# Mutational analysis of a minibinder against a nucleoside hydrolase

The target was an inosine-uridine preferring nucleoside hydrolase from the Terrabacteria group, possibly a single domain of it: MKVHLDTDLGGDPDDACALVMLLGWPGVEIVGITTSLEVAGRRAGCVSHYLQLAGRTDIPVVAGAGSSLTTGRTFDPTWGDERYWPTGISPHPSPPGAALDLLDGNVSDGATVVAIGAQTNLALLEIIRPGSLSGVRVVAMGGWLGGPGAGLPVWGPERDWNVQCDTRAAEVVAGAADLTLVTMPVSMRAHLRGRDLPRLRSAGPVGSLLARQSEAYAHDSDRSALAAANSGLPGDLVNFHWDPVTCAVAVGWPGAELAERIVRPRLQGGVLDFRDDPEGRPTTVTVDIDSDAFGERWLRCVEAVGLGGARPSPS

The starting design was a 66-residue minibinder: MKMPISDLSEEQFNKMFRFFILVGDSGHSLSRISEDTRDAFLEEARSNGNKLTAEQILEFIDRHLG

The site combined a hydrophobic patch (target Leu69, Pro96, Leu100, Leu124, Ile127 and Ile128) with charged residues (target Asp101, Asp104 and Arg129). The binder's first helix covered the patch, while its N-terminal loop reached the charges. All structures were predicted, and all changes in binding were computed from them rather than measured. Each mutant was built from and compared with the incumbent, the best design at that point.

## The N-terminal loop and the helical framework

The mutation p.Met3Leu was predicted to diminish binding. Met3, in the binder's N-terminal loop, had formed a backbone hydrogen bond with target Arg129, whereas the mutant could not be placed reliably on the target. Leucine offers the same backbone groups, so that bond alone did not explain the result.

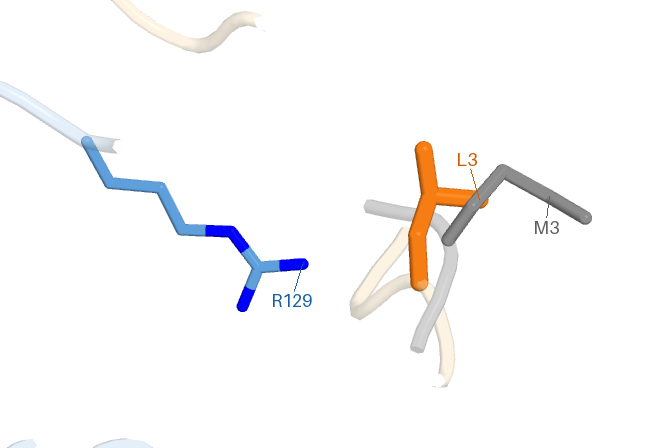
The p.Met3Leu mutation beside target Arg129, with the old side chain in gray, the new one in orange and the target in blue. Dashes in these pictures mark polar contacts in a single prediction; the text counts only contacts that most of the models share.

With p.Ala45Leu, predicted binding was essentially unchanged. Neither residue at this second-helix position made a steady target contact. Binder Lys51 came to rest against target Pro130 without evident benefit, and the starting design remained the incumbent.

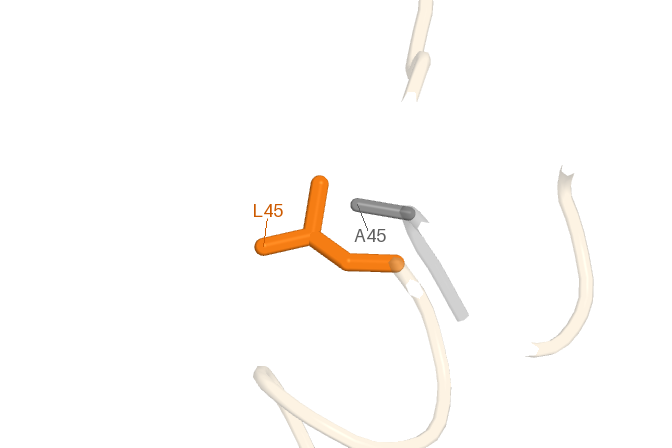
The p.Ala45Leu mutation, with no target residue near enough to draw.

The mutant p.Leu8Asn + p.Phe20Tyr + p.Leu52Phe was predicted to bind far more weakly and gave no dependable complex. In the binder's loops, Leu8 had lacked a steady partner and Leu52 had only grazed target Ile128, but Phe20 of the first helix had lain against target Ile127 and Ile128. A tyrosine hydroxyl may be costly to bury there, although its effect was not isolated.

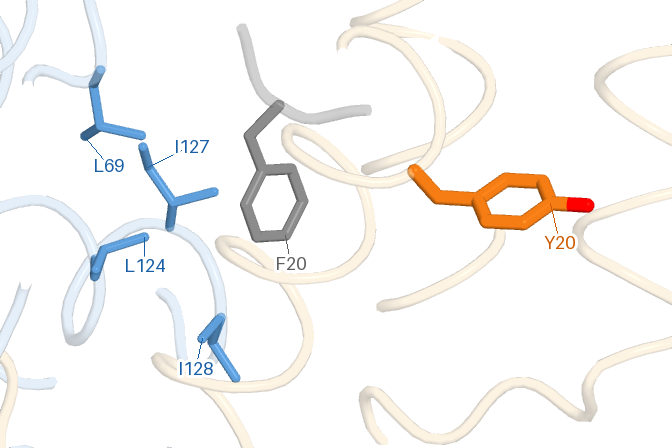
The p.Phe20Tyr mutation, laid onto the earlier pose, with target Leu69, Leu124, Ile127 and Ile128.

Predicted binding was greatly improved by p.Phe19Leu, and this mutant became the incumbent. Position 19, in the first helix, had no consistent target contact before or after. Elsewhere, binder Phe20 gained contact with target Leu69, binder Ile21 formed a backbone hydrogen bond with target Arg168, and target Gly97 exchanged binder Ile5 for Ser6 as a partner. The smaller side chain may have let the helix settle more favorably.

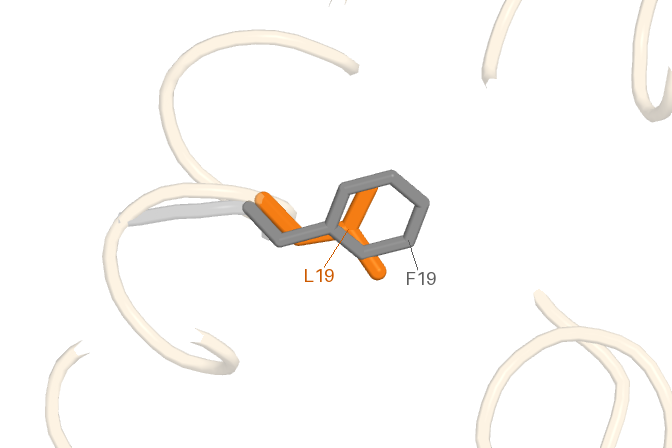
The p.Phe19Leu mutation, with no target residue within drawing range.

The combination p.Lys2Asp + p.Met16Ile + p.His28Arg was predicted to diminish binding severely, leaving no trustworthy placement. Binder Lys2 had lain against target Arg129 despite their like charges, binder Met16 had contacted target Ile128, and the loop residue His28 had no steady partner. Aspartate might have been expected to suit the arginine, while β-branched isoleucine could have strained the first helix, but their contributions could not be separated.

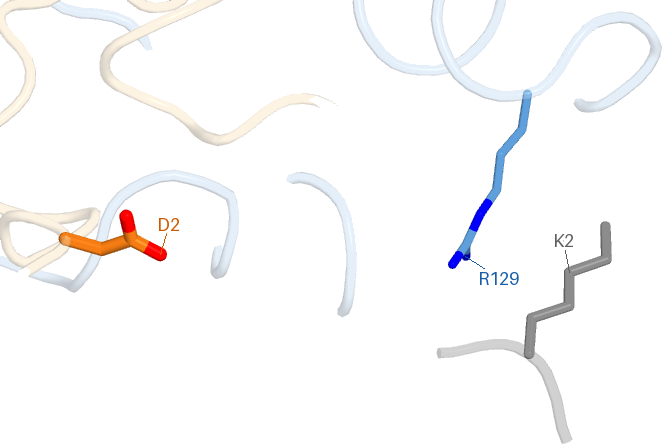
The p.Lys2Asp mutation, superimposed on the earlier pose, with target Arg129.

## The second helix and the region around the connecting loop

For p.Thr37Leu, predicted binding was sharply reduced. Neither side chain at this second-helix position engaged the target steadily. Even so, binder Ile21 and Gly24 lost their backbone hydrogen bonds with target Arg168, and binder Ser6 parted from target Gly97. The bulkier leucine may have altered the binder's internal packing and displaced the first helix.

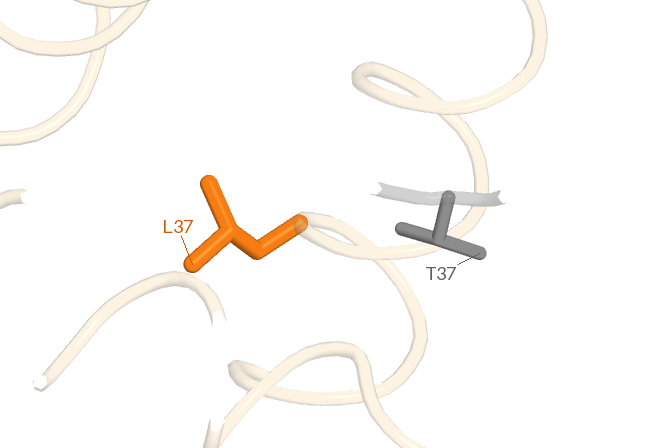
The p.Thr37Leu mutation, with the old binder laid onto the new pose and no target residue close enough to show.

The p.Gly27Pro mutant was predicted to bind much more weakly. Gly27, in the loop connecting the binder's helices, had made no lasting target contact, yet its replacement left the bound arrangement uncertain. Glycine permits backbone angles that proline forbids, and the loop may have needed them.

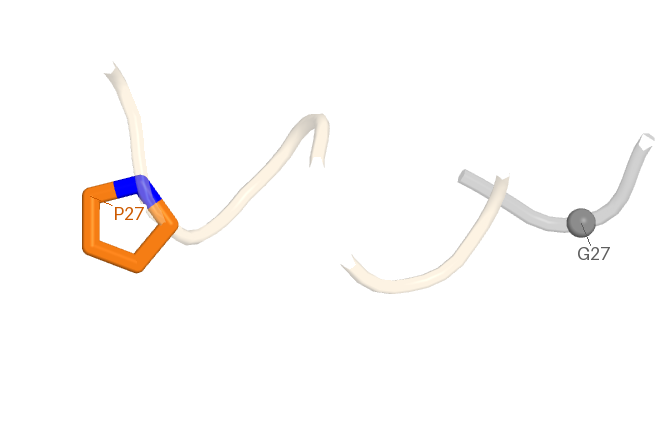
The p.Gly27Pro mutation on the earlier pose, with no target residue near enough to draw.

Together, p.Ser6Ala + p.Met16Phe + p.Asp25Trp greatly reduced predicted binding, and no reliable complex emerged. Binder Ser6 had touched target Gly97 and hydrogen-bonded to target Asp101 through both backbone and side chain, while Asp25, late in the first helix, had formed a salt bridge with target Arg168. The mutations removed the hydroxyl and the charge and put a rigid ring at the position facing target Ile128. Any of these could have contributed.

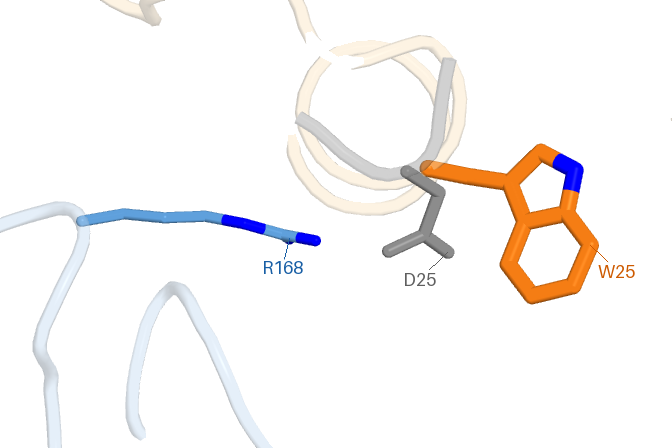
The p.Asp25Trp mutation, overlaid on the earlier pose, with target Arg168.

The charge reversal p.Glu35Lys was predicted to diminish binding. Glu35, in the second helix, had rested on target Pro130, but lysine found no steady partner. Binder Arg38 gained contacts with target Ile127 and Pro130, including a hydrogen bond to the Ile127 backbone, which apparently did not compensate.

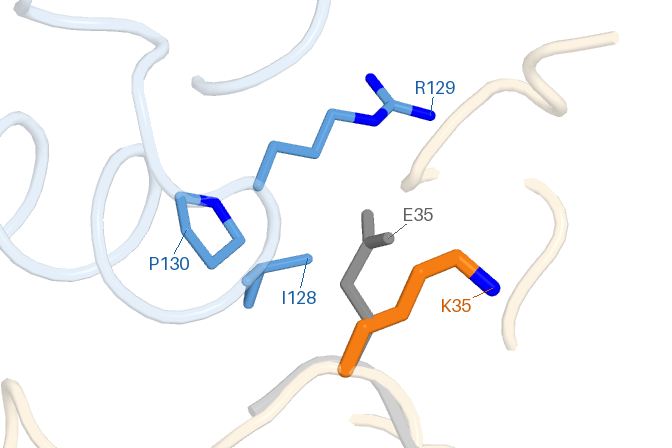
The p.Glu35Lys mutation with target Ile128, Arg129 and Pro130.

## The loops flanking the first helix

With p.Lys2Phe, the binder was predicted to bind far more weakly. Phenylalanine removed the positive charge beside target Arg129, but the mutant could not be positioned with confidence. This suggested that the N-terminal loop was better served by a flexible, polar side chain, even near a like charge.

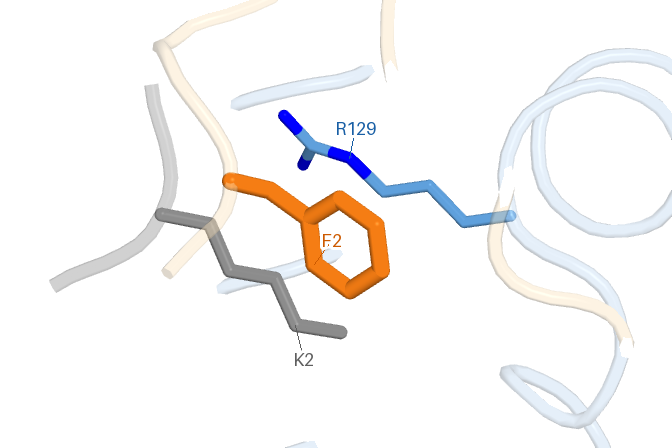
The p.Lys2Phe mutation beside target Arg129.

Predicted binding was strongly reduced in p.Pro4Tyr + p.Ser6Asn + p.Ser31Leu, whose placement was unresolved. Among these binder loop residues, Pro4 had only brushed target Asp101 and Arg129, and Ser31 had scarcely reached target Val172. Ser6 had the best-defined role, and the longer asparagine may have misaligned its hydrogen bonds to target Asp101, although the other mutations could also have been responsible.

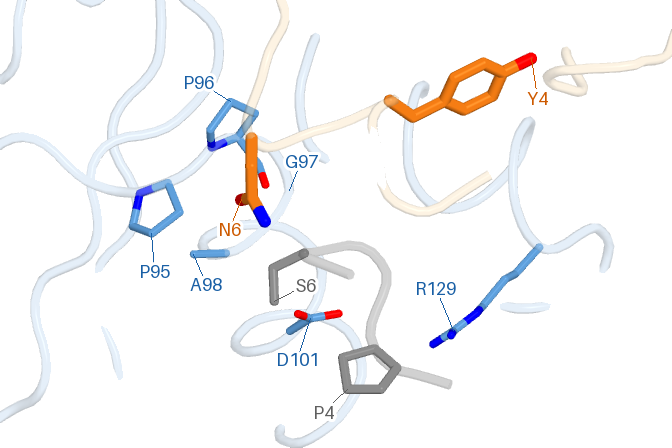
The p.Pro4Tyr + p.Ser6Asn mutations on the earlier pose, with target residues including Gly97, Ala98, Asp101 and Arg129.

The mutation p.Leu30Asp was predicted to diminish binding greatly. From the connecting loop, Leu30 had nestled against target Leu69, Ile127 and Arg168, and aspartate kept none of these contacts. The binder also lost its Phe20 contact with target Leu69 and its Ile21 backbone bond with target Arg168, while Ile5 replaced Ser6 against target Gly97. Despite the arginine, this surface appeared to favor a hydrophobic partner.

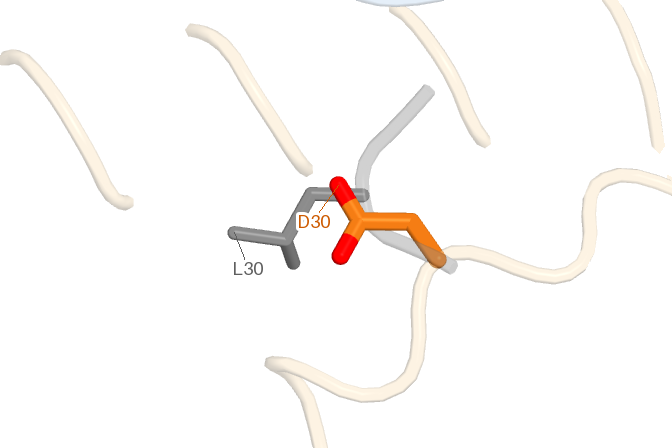
The p.Leu30Asp mutation, with the old binder superimposed on the new pose and no target residue within drawing range.

Predicted binding was reduced by p.Lys2Arg. Arginine stayed against the like-charged target Arg129 and formed a salt bridge with target Asp104, which lysine had made in the starting design but not in the incumbent. The contacts did not explain the decline, and an added salt bridge was evidently no guarantee of improvement.

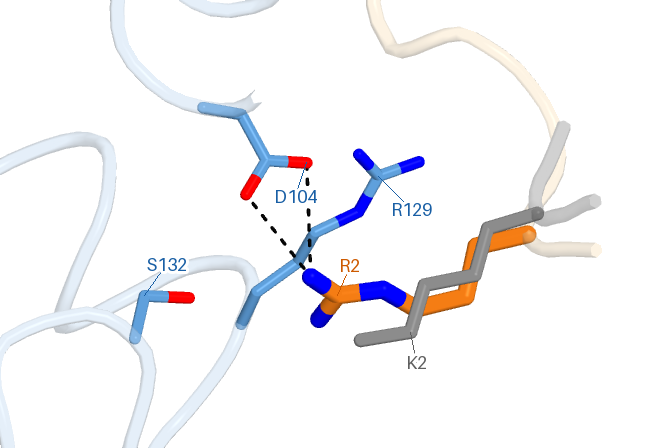
The p.Lys2Arg mutation with target Asp104, Arg129 and Ser132.

The p.Ser6Asp mutant was predicted to bind much more weakly and had no dependable bound orientation. A carboxylate replaced the hydroxyl that had bonded to target Asp101, probably introducing repulsion. The alanine and asparagine mutants were also consistent with a need for a small hydrogen-bond donor here, although only aspartate was tested alone.

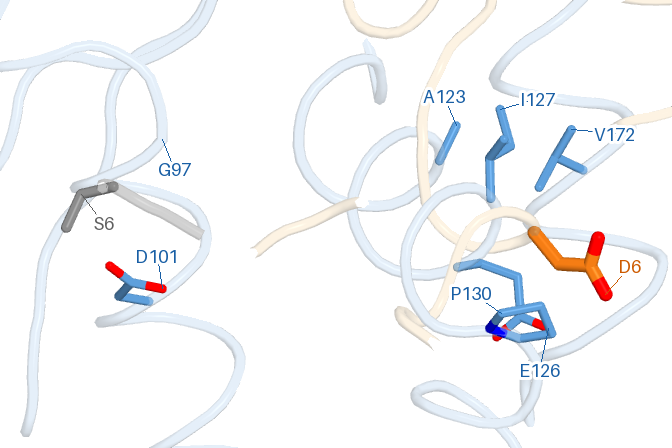
The p.Ser6Asp mutation, laid onto the earlier pose, with target residues including Gly97 and Asp101.

## The ends of the first helix and the adjoining loop

The combination p.Glu10Leu + p.Ile21Val + p.Ala45Leu was predicted to boost binding and became the incumbent. Early in the first helix, Leu10 retained the contact with target Pro96, whose nonpolar ring plausibly suited leucine better than glutamate. Binder Val21 kept the contact with target Leu69 and the backbone bond with target Arg168, and also reached target Gly72. Binder Leu30 gained target Val172, while binder Ser6 lost target Gly97. Leu45 again had no steady partner and had been neutral in the starting design, which pointed toward the other two mutations without isolating either.

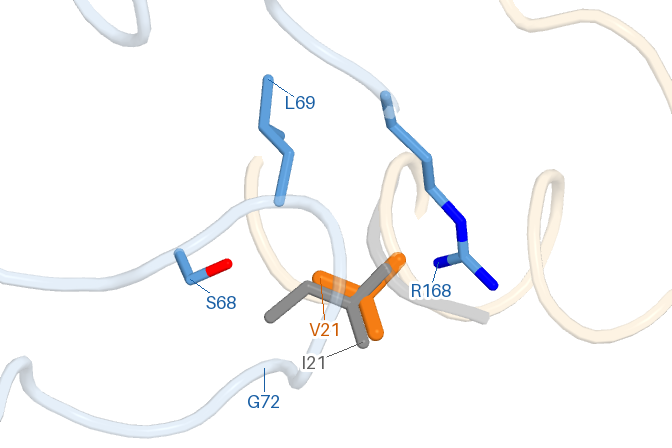
The p.Ile21Val mutation with target Ser68, Leu69, Gly72 and Arg168.

For p.His28Arg + p.Arg32Lys + p.Asn50Gly, predicted binding was greatly reduced. None of these binder loop positions had engaged the target steadily, and afterward only Arg28 skimmed it, at target Thr70 and Thr71. Target Arg168 lost both its backbone bond with binder Val21 and its salt bridge with binder Asp25, and binder Phe20 left target Leu69. A reshaped loop or the added positive charge may have disturbed this region, but no single mutation could be blamed.

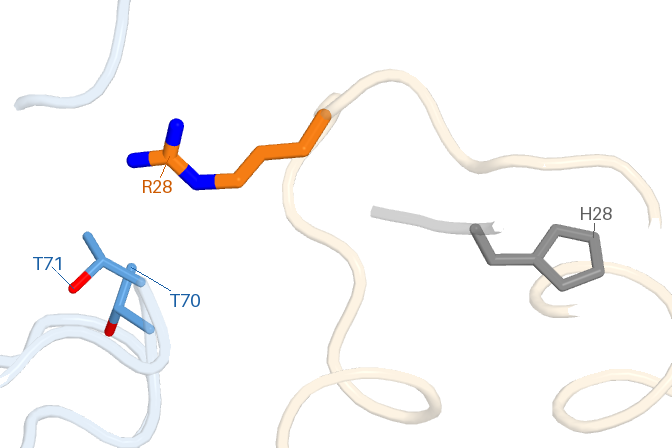
The p.His28Arg mutation with target Thr70 and Thr71, the old binder laid onto the new pose.

## The interface as a whole

The best design carried p.Glu10Leu + p.Phe19Leu + p.Ile21Val + p.Ala45Leu and was predicted to bind far more tightly than the starting design, through a confidently modelled interface.

Its sequence was: MKMPISDLSLEQFNKMFRLFVLVGDSGHSLSRISEDTRDAFLEELRSNGNKLTAEQILEFIDRHLG

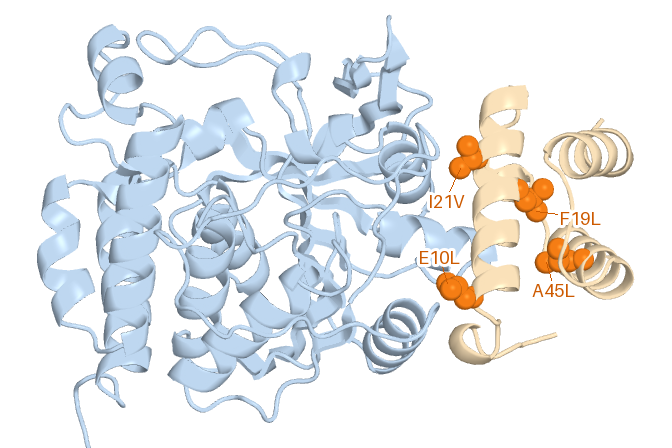
The final complex, with the target in pale blue, the binder in pale orange and side chains differing from the start as orange spheres.

The predictions favored a hydrophobic face on the binder's first helix. Leu10 and Phe13 covered target Pro96, while Met16, Phe17, Phe20 and Val21 spanned target Leu69, Leu124, Ile127 and Ile128. Binder Leu30 and Ile33 extended this face over target Ile127, and leucine was preferred to phenylalanine at the noncontacting position 19.

Polar anchors flanked this face. Binder Ser6 and the Ile5 backbone held target Asp101, while the acidic binder Asp25 and backbone bonds from Val21 and Gly24 held target Arg168. The predictions also favored retaining binder Lys2, Met3 and Glu35. They disfavored acidic side chains at binder positions 6 and 30, proline at 27 and leucine at 37, the last two indicating that residues without steady target contacts could still shape the interface.